Biochemist: The target is NAC domain-containing protein 43-like, from Prunus.

Target sequence: MAEDGYAYDRVPPGYHFYPSEEELLLYYLRPKVNGEEVPGENHVVFDFNLYSDQPRKIWDHFQTTRQNDLKMSNDLYFFTELQTKTTNGSRVSRTAGGGTWKGEDGGKKIYAPGTDHVIGIKKRFRYENKGSAEHGRWLMHEFELGQSLIHNRQAKKYVLCLLRKKEEPEKKRKEPEEEDRRQVLCL

Starting minibinder: MSFRDIDFGDLTPEQRRFFYLLFRFYLEYLRFLLELAKNDETRERLRRRLRELKAFMRRFEAAEERQ

Backbone model:
């Protein structure tokens, strides 16, 4: 499986996979939730339950098979089906590998550019596992599609999860006024 | 200049399908934005982008036939 030395060939030469939040919602999560074909499914966004194991093991598995492809973001992206696990109703369990993804905010609305139309919500989480070396070493962003974009009333509820490894204090890199590269749409 | 730099003849079937879906969803997105637009200037700009994308997609499809 991980013997393909051409993993970065999934993104054509001259293009880089650095999706914006809008692109994640509209080009990847929207078709997934609505039961449509997803671009590059299991190549750039993996169909995988992020809550099935500790983030270190998930990271090592997917990063090892991907190689350090300079044409892709260093973050990993997953479609994960949320499951409701509370006797009190709608609480979502986010336990994973002996730890828990703890929320850092109440959710940030994401708007279609130049409008007041909500296309999704982003929630940020930090991995907590007291006594483990992995405690505080992982960030996750969970993207939920806006209700107005859901056309399929199927019961399954997918979110798109971004997994990021914290290796050093986050510092704003150079300020890209205009990213010199677009992800895959360059009109 | 991403689209102008793509050699459509060098794409694998998987890569071609990947771009086709992204173009289609971008088309749907532009149509969605056009429905939300409240003024004529924004609507005209979106319509122009839509025409340009459709023309580009026709070229993309024509390159496939030369496979």

Structural biologist: Nothing here is measured; every structure and effect on binding is a model's prediction.

Biochemist: What's the binding outcome of the first trial, F3Y, L11V, E14D and Y29F?

Structural biologist: A large predicted reduction. Binder Phe3 originally touches target Leu187, Glu14 hydrogen-bonds to target His43, and Tyr29 meets target Leu26 and Pro113. The variant cannot be placed reliably, so the starting design stays.

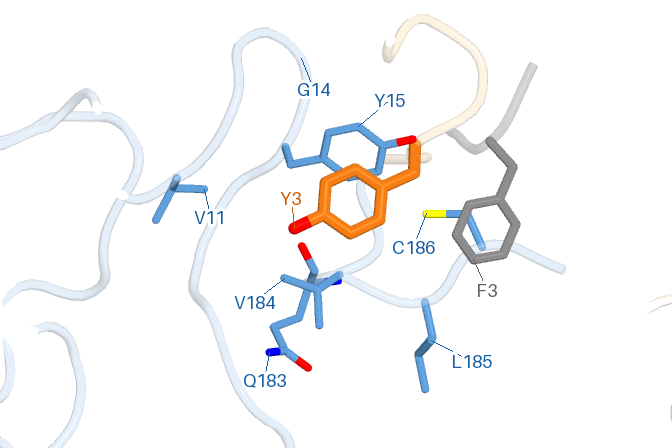
F3Y overlaid near target Tyr15 and Leu185, with the old side chain gray, the new orange and the target blue. In every panel, a dashed line is a polar contact in that particular model; a bond that most other predictions lack is treated as absent in the text.

Biochemist: Will L11F, F18L, E28L and L53E let the binder engage more strongly?

Structural biologist: No, far less strongly, the model predicts, with no dependable pose. Shrinking Phe18 beside target Pro39 and Gly40, or charging Leu53 beside target Leu187, could spoil nonpolar packing.

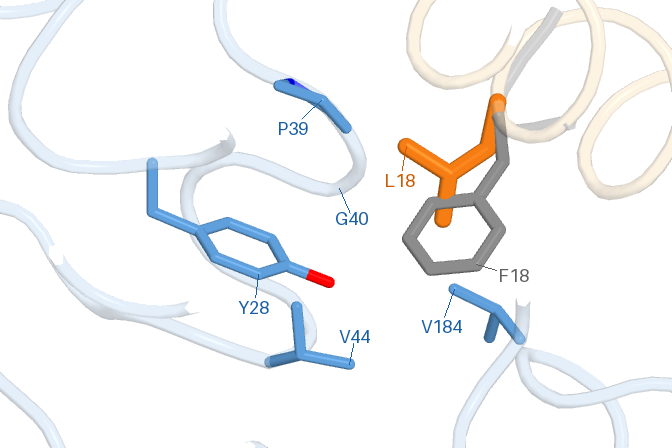
F18L overlaid near target Pro39 and Gly40.

Biochemist: Are F19I, L21Q, F25Y and L36W a gain-of-affinity combination?

Structural biologist: No, predicted affinity falls sharply. Phe19 normally rests on target Pro12 and Tyr15, while Leu21 and Phe25 share target Pro39. The new pose is too uncertain to single out a cause.

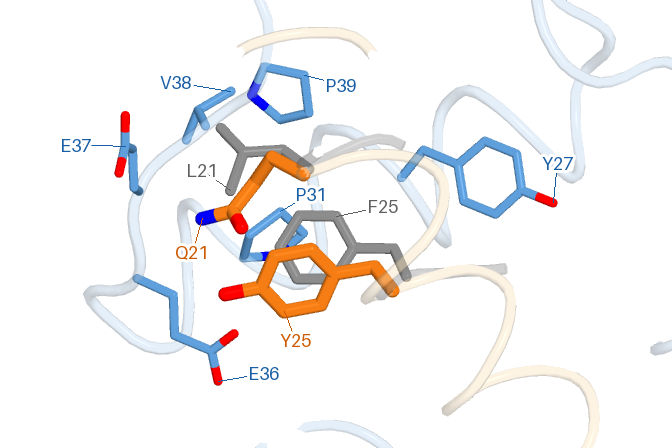
F25Y and L21Q overlaid near target Tyr27 and Pro39.

Biochemist: Does E14G alone enhance affinity over the running best?

Structural biologist: No, predicted affinity is comparable, so it isn't kept. Glycine gives up the hydrogen bond to target His43 and grazes target residues 8 to 10 in a shifted pose. That bond seems dispensable.

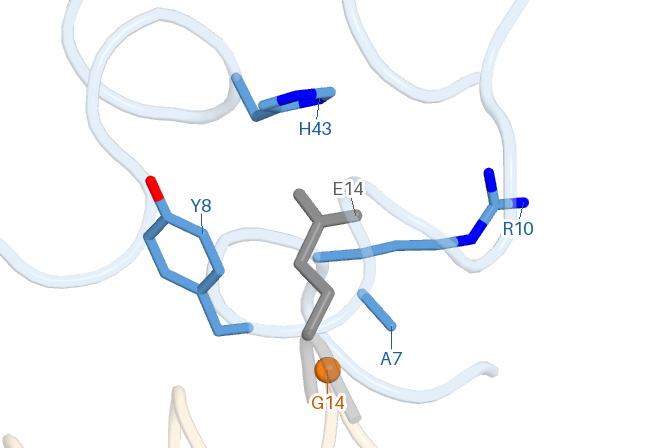
E14G with target Tyr8, Arg10 and His43.

Biochemist: How does F25Y alone alter recognition of the target?

Structural biologist: Predicted recognition improves, and this becomes the running best. The ring, on the binder's first helix, still lies against target Tyr27, Pro31 and Pro39. Its new hydroxyl reaches the backbone of target Glu37, apparently adding a hydrogen bond while preserving that packing.

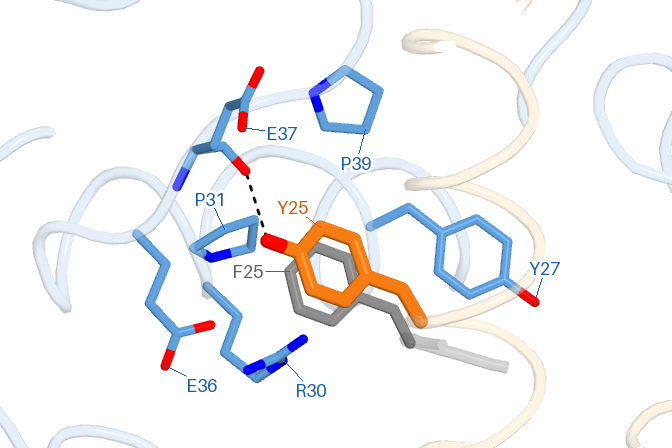
F25Y with target Tyr27, Pro31, Glu37 and Pro39.

Biochemist: What's the outcome of E14P, L21F, Y25L and L36V?

Structural biologist: A large reduction in predicted binding, and no trustworthy pose. Leucine cannot make Tyr25's hydrogen bond, and proline may disturb the first helix, though neither is tested alone.

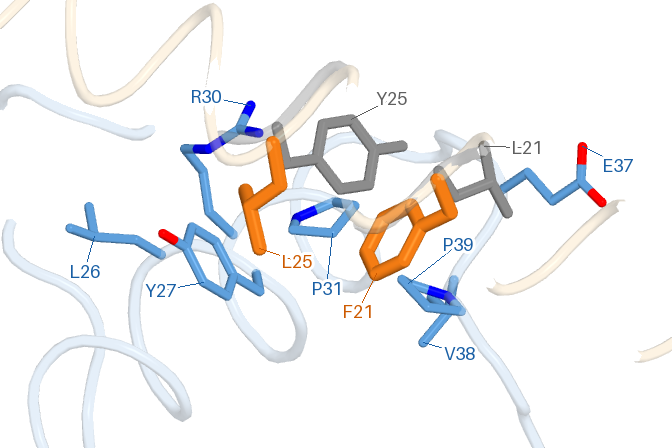
Y25L and L21F overlaid near target Glu37 and Pro39.

Biochemist: Will I6V with E28R give stronger engagement?

Structural biologist: Yes, stronger in the model, and both carry forward. Binder Glu28 pairs with target Arg30 but sits near the like-charged target Glu36. Arginine reverses this, bridging to Glu36 while packing against Arg30 despite their shared charge. Position 6 makes no lasting contact either way, so Arg28 is the likelier contributor, though that is unproven.

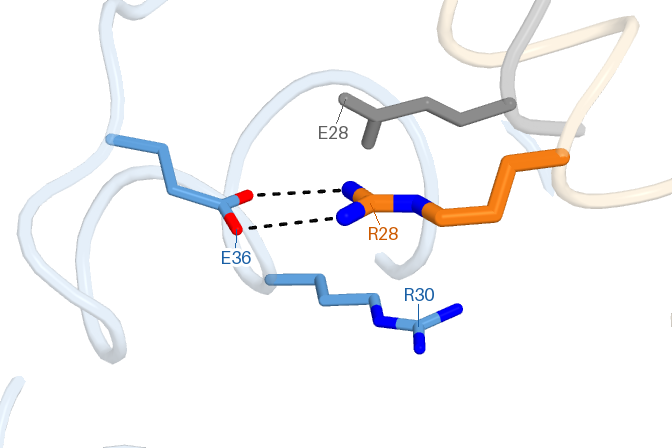
E28R with target Arg30 and Glu36.

Biochemist: Is F18Y a gain-of-affinity substitution?

Structural biologist: No, predicted affinity is essentially unchanged, and Phe18 stays. Tyrosine keeps target Pro39 and Gly40 and hydrogen-bonds to target Tyr28, but loses target Val44. The gain and loss may cancel.

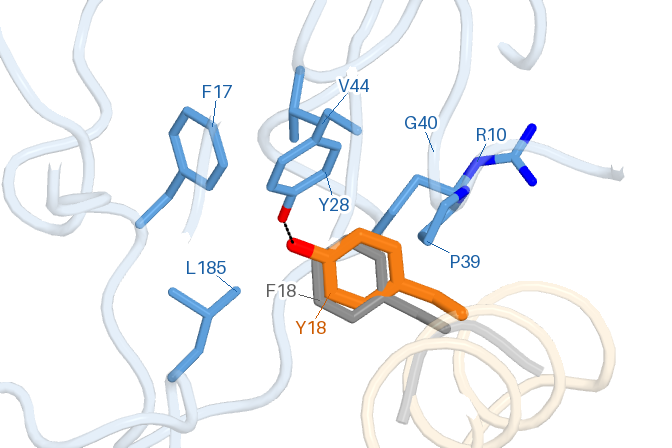
F18Y with target Tyr28, Pro39 and Val44.

Biochemist: Does the M1W, F19D, L33Y and R49Q variant show enhanced affinity?

Structural biologist: No, predicted affinity is greatly diminished, with no reliable placement. Three of these positions have little or no target contact. Aspartate at 19 is the natural suspect, putting charge where a ring covers target Pro12 and Tyr15.

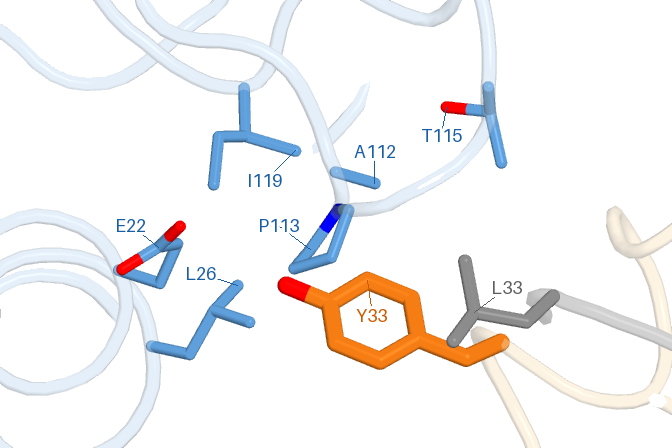
L33Y overlaid near target Ala112 and Pro113.

Biochemist: How do L21V and Y25H alter recognition?

Structural biologist: It worsens in the prediction. Valine keeps Leu21's partners, target Glu37 and Pro39. Histidine keeps the backbone hydrogen bond but loses target Tyr27, and the shifted binder slips off target Leu185 and Leu187. The hydrogen bond alone may not be enough.

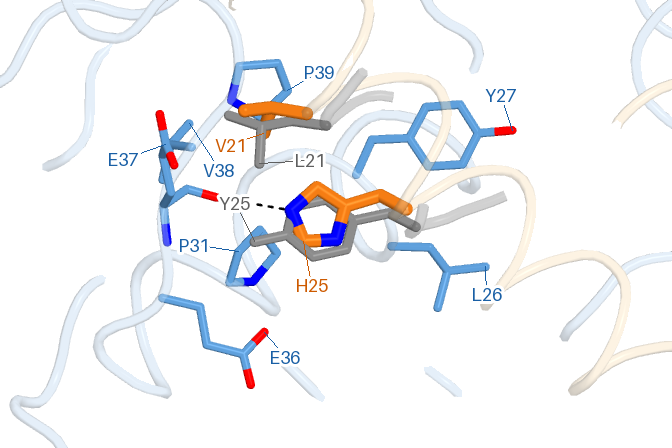
Y25H and L21V with target Tyr27, Glu37 and Pro39.

Biochemist: What's the binding outcome of M1R, F18L, F23L and L36F?

Structural biologist: A steep predicted reduction. Leu18 only brushes target Gly40, where phenylalanine also covers Pro39 and Val44, and Leu23 loses target Leu185. Phe36 keeps the existing contacts. The leucines probably cannot fill the space the rings occupied.

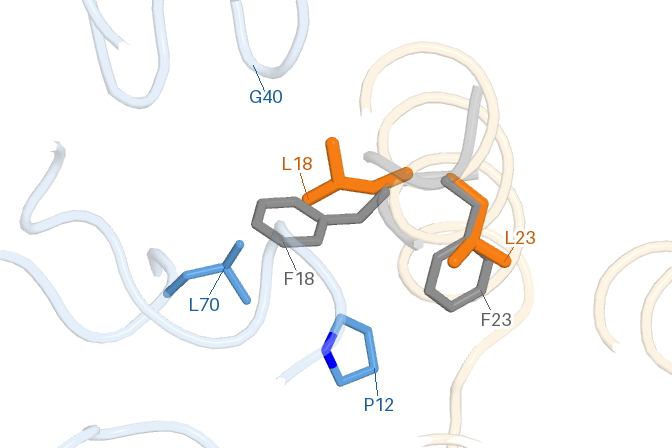
F18L and F23L near target Pro12 and Gly40, with the old binder overlaid on the new pose.

Biochemist: Will L22R let the binder engage more strongly?

Structural biologist: No, the model has it binding far less strongly. Leu22 sits against target Tyr27 and Pro39; arginine retains only Pro39, and binder Phe23 loses target Leu185 as the pose moves. Charge appears to suit this nonpolar site poorly.

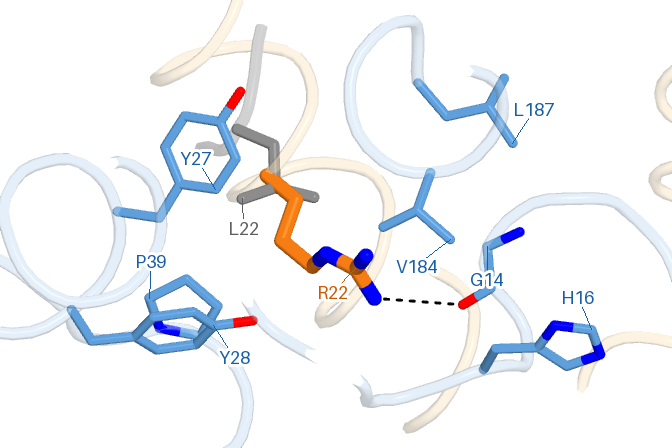
L22R with target Tyr27 and Pro39.

Biochemist: Do R17I, Y25R, R28K and R49Q bring a gain in affinity?

Structural biologist: No, they greatly reduce predicted affinity, leaving the pose unresolved. Isoleucine cannot form Arg17's salt bridge with target Glu37, and position 25 loses its ring. Either could matter.

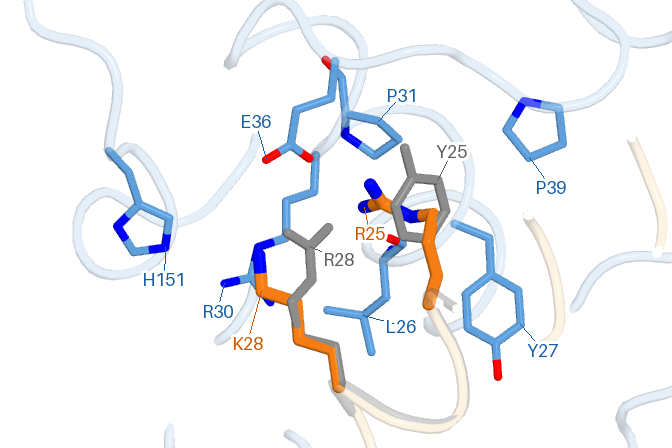
Y25R and R28K overlaid near target Tyr27 and Glu36.

Biochemist: Does the Q15A, F18Y, F19L and R28H variant outdo the running best?

Structural biologist: No, its computed affinity is diminished. Ala15 loses target Pro12, and His28 loses target Arg30 and Glu36, while Leu19 keeps its partners. F18Y is neutral alone, which points toward the other three changes.

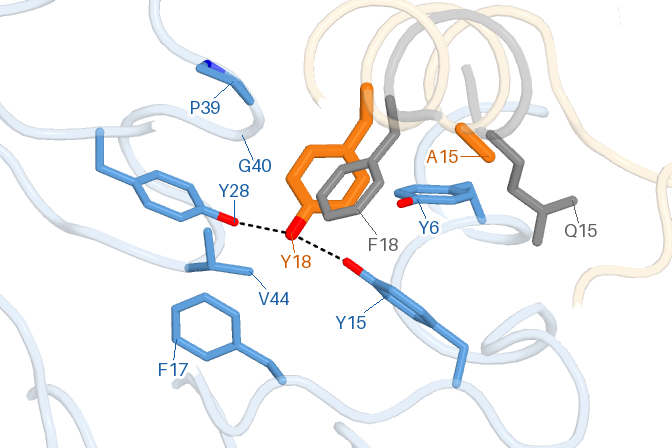
F18Y and Q15A with target Tyr15, Tyr28 and Pro39.

Biochemist: How does R59E alter recognition?

Structural biologist: Predicted recognition is about the same, so it isn't kept. Neither side chain at this second-helix position holds on to the target, which probably explains why reversing the charge matters so little.

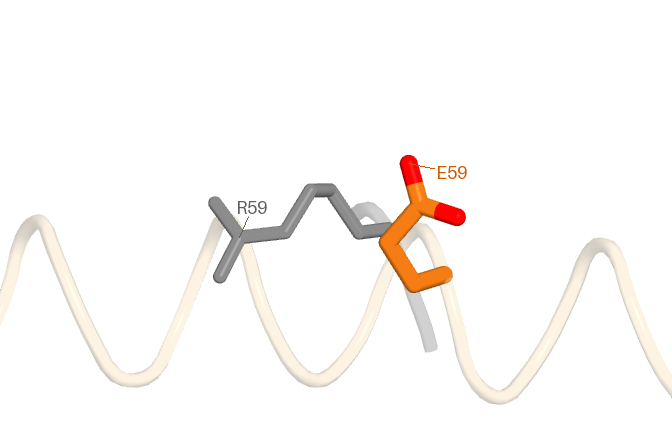
R59E, with no target residue close enough to draw.

Biochemist: What's the outcome of D5G, E14G, A37I and R49K?

Structural biologist: A predicted improvement, and all four carry forward. Ile37, in the loop after the first helix, reaches target Thr115, which alanine did not. Gly14 trades packing on target Arg10 for light contact nearby, and binder Phe3, Arg4 and Phe8 settle onto target Val184. The added packing may help, but no single change can take the credit.

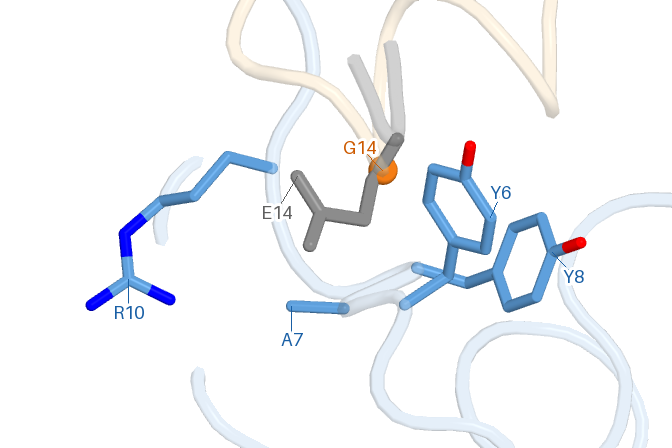
E14G with target Tyr6, Ala7, Tyr8 and Arg10.

Biochemist: Will Q15N, R17Q, Y25F and I37T strengthen engagement?

Structural biologist: No, it is predicted to be much weaker. Asn15 loses the hydrogen bond to target Arg10's backbone, Gln17 the salt bridge to target Glu37, and Phe25 the bond to that glutamate's backbone. Thr37 scarcely reaches target Thr115. The losses plausibly add up.

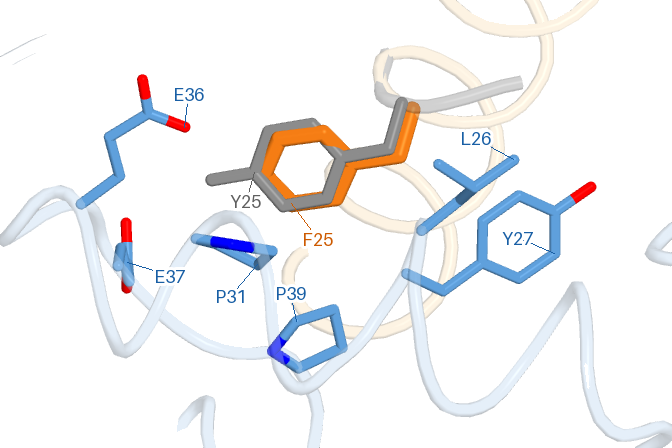
Y25F with target Tyr27, Glu37 and Pro39.

Biochemist: Are L22W, Y26R, Y29Q and F32E a gain-of-affinity combination?

Structural biologist: Yes, predicted affinity improves, and they are kept. Trp22 gives up target Pro39 but spans Tyr27, Leu185 and Leu187. Arg26 loses target Leu185, but packs against Tyr27 and hydrogen-bonds to Leu187's backbone. Gln29 leaves target Pro113 and Leu187 and hydrogen-bonds to Tyr27. Glu32 exchanges packing on target His117 and Ile119 for a salt bridge with Arg30. Polar groups seem to work here because each finds a partner, though their contributions aren't separable.

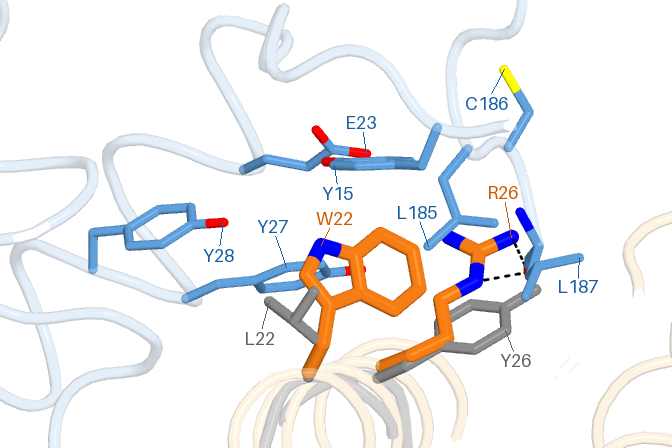
L22W and Y26R with target Tyr27, Leu185 and Leu187.

Biochemist: Which design is best overall?

Structural biologist: That last variant, predicted to bind far better than the start, with a confidently modelled interface.

Final sequence: MSFRGVDFGDLTPGQRRFFYLWFRYRLRQLRELLELIKNDETRERLRRKLRELKAFMRRFEAAEERQ

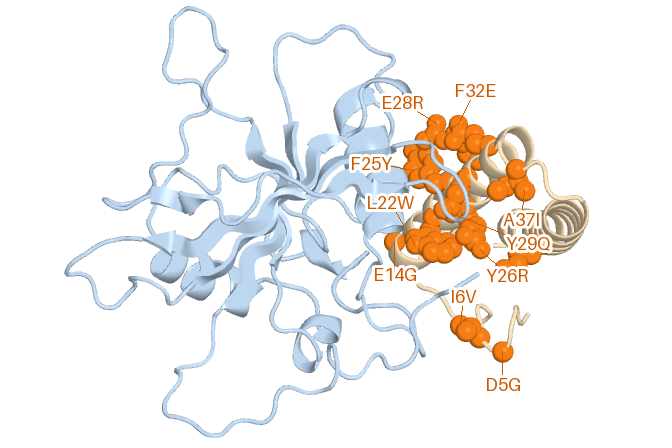
The final complex, with the target pale blue, the binder pale orange and changed side chains as orange spheres.

Biochemist: What does this target want from a binder?

Structural biologist: The predictions favor a helix with a bulky nonpolar center: Phe18 and Leu21 on target Pro39, Phe19 on target Pro12 and Tyr15, and Trp22 and Phe23 against the target's C-terminal leucines. Tyr25 has the clearest support, combining ring packing with a hydrogen bond to target Glu37's backbone.

Around that center, they favor paired polar groups: binder Arg17, Arg28 and Glu32 opposite target Glu37, Glu36 and Arg30 respectively, with hydrogen bonds from binder Gln15, Arg26 and Gln29. Binder Leu33, Leu36 and Ile37 cover the target loop from Ala112 to His117.

They argue against arginine at 22 or losing the hydroxyl at 25 and, less certainly because those changes come in groups, against charge at 19, smaller side chains at 18 and 23, and broken salt bridges.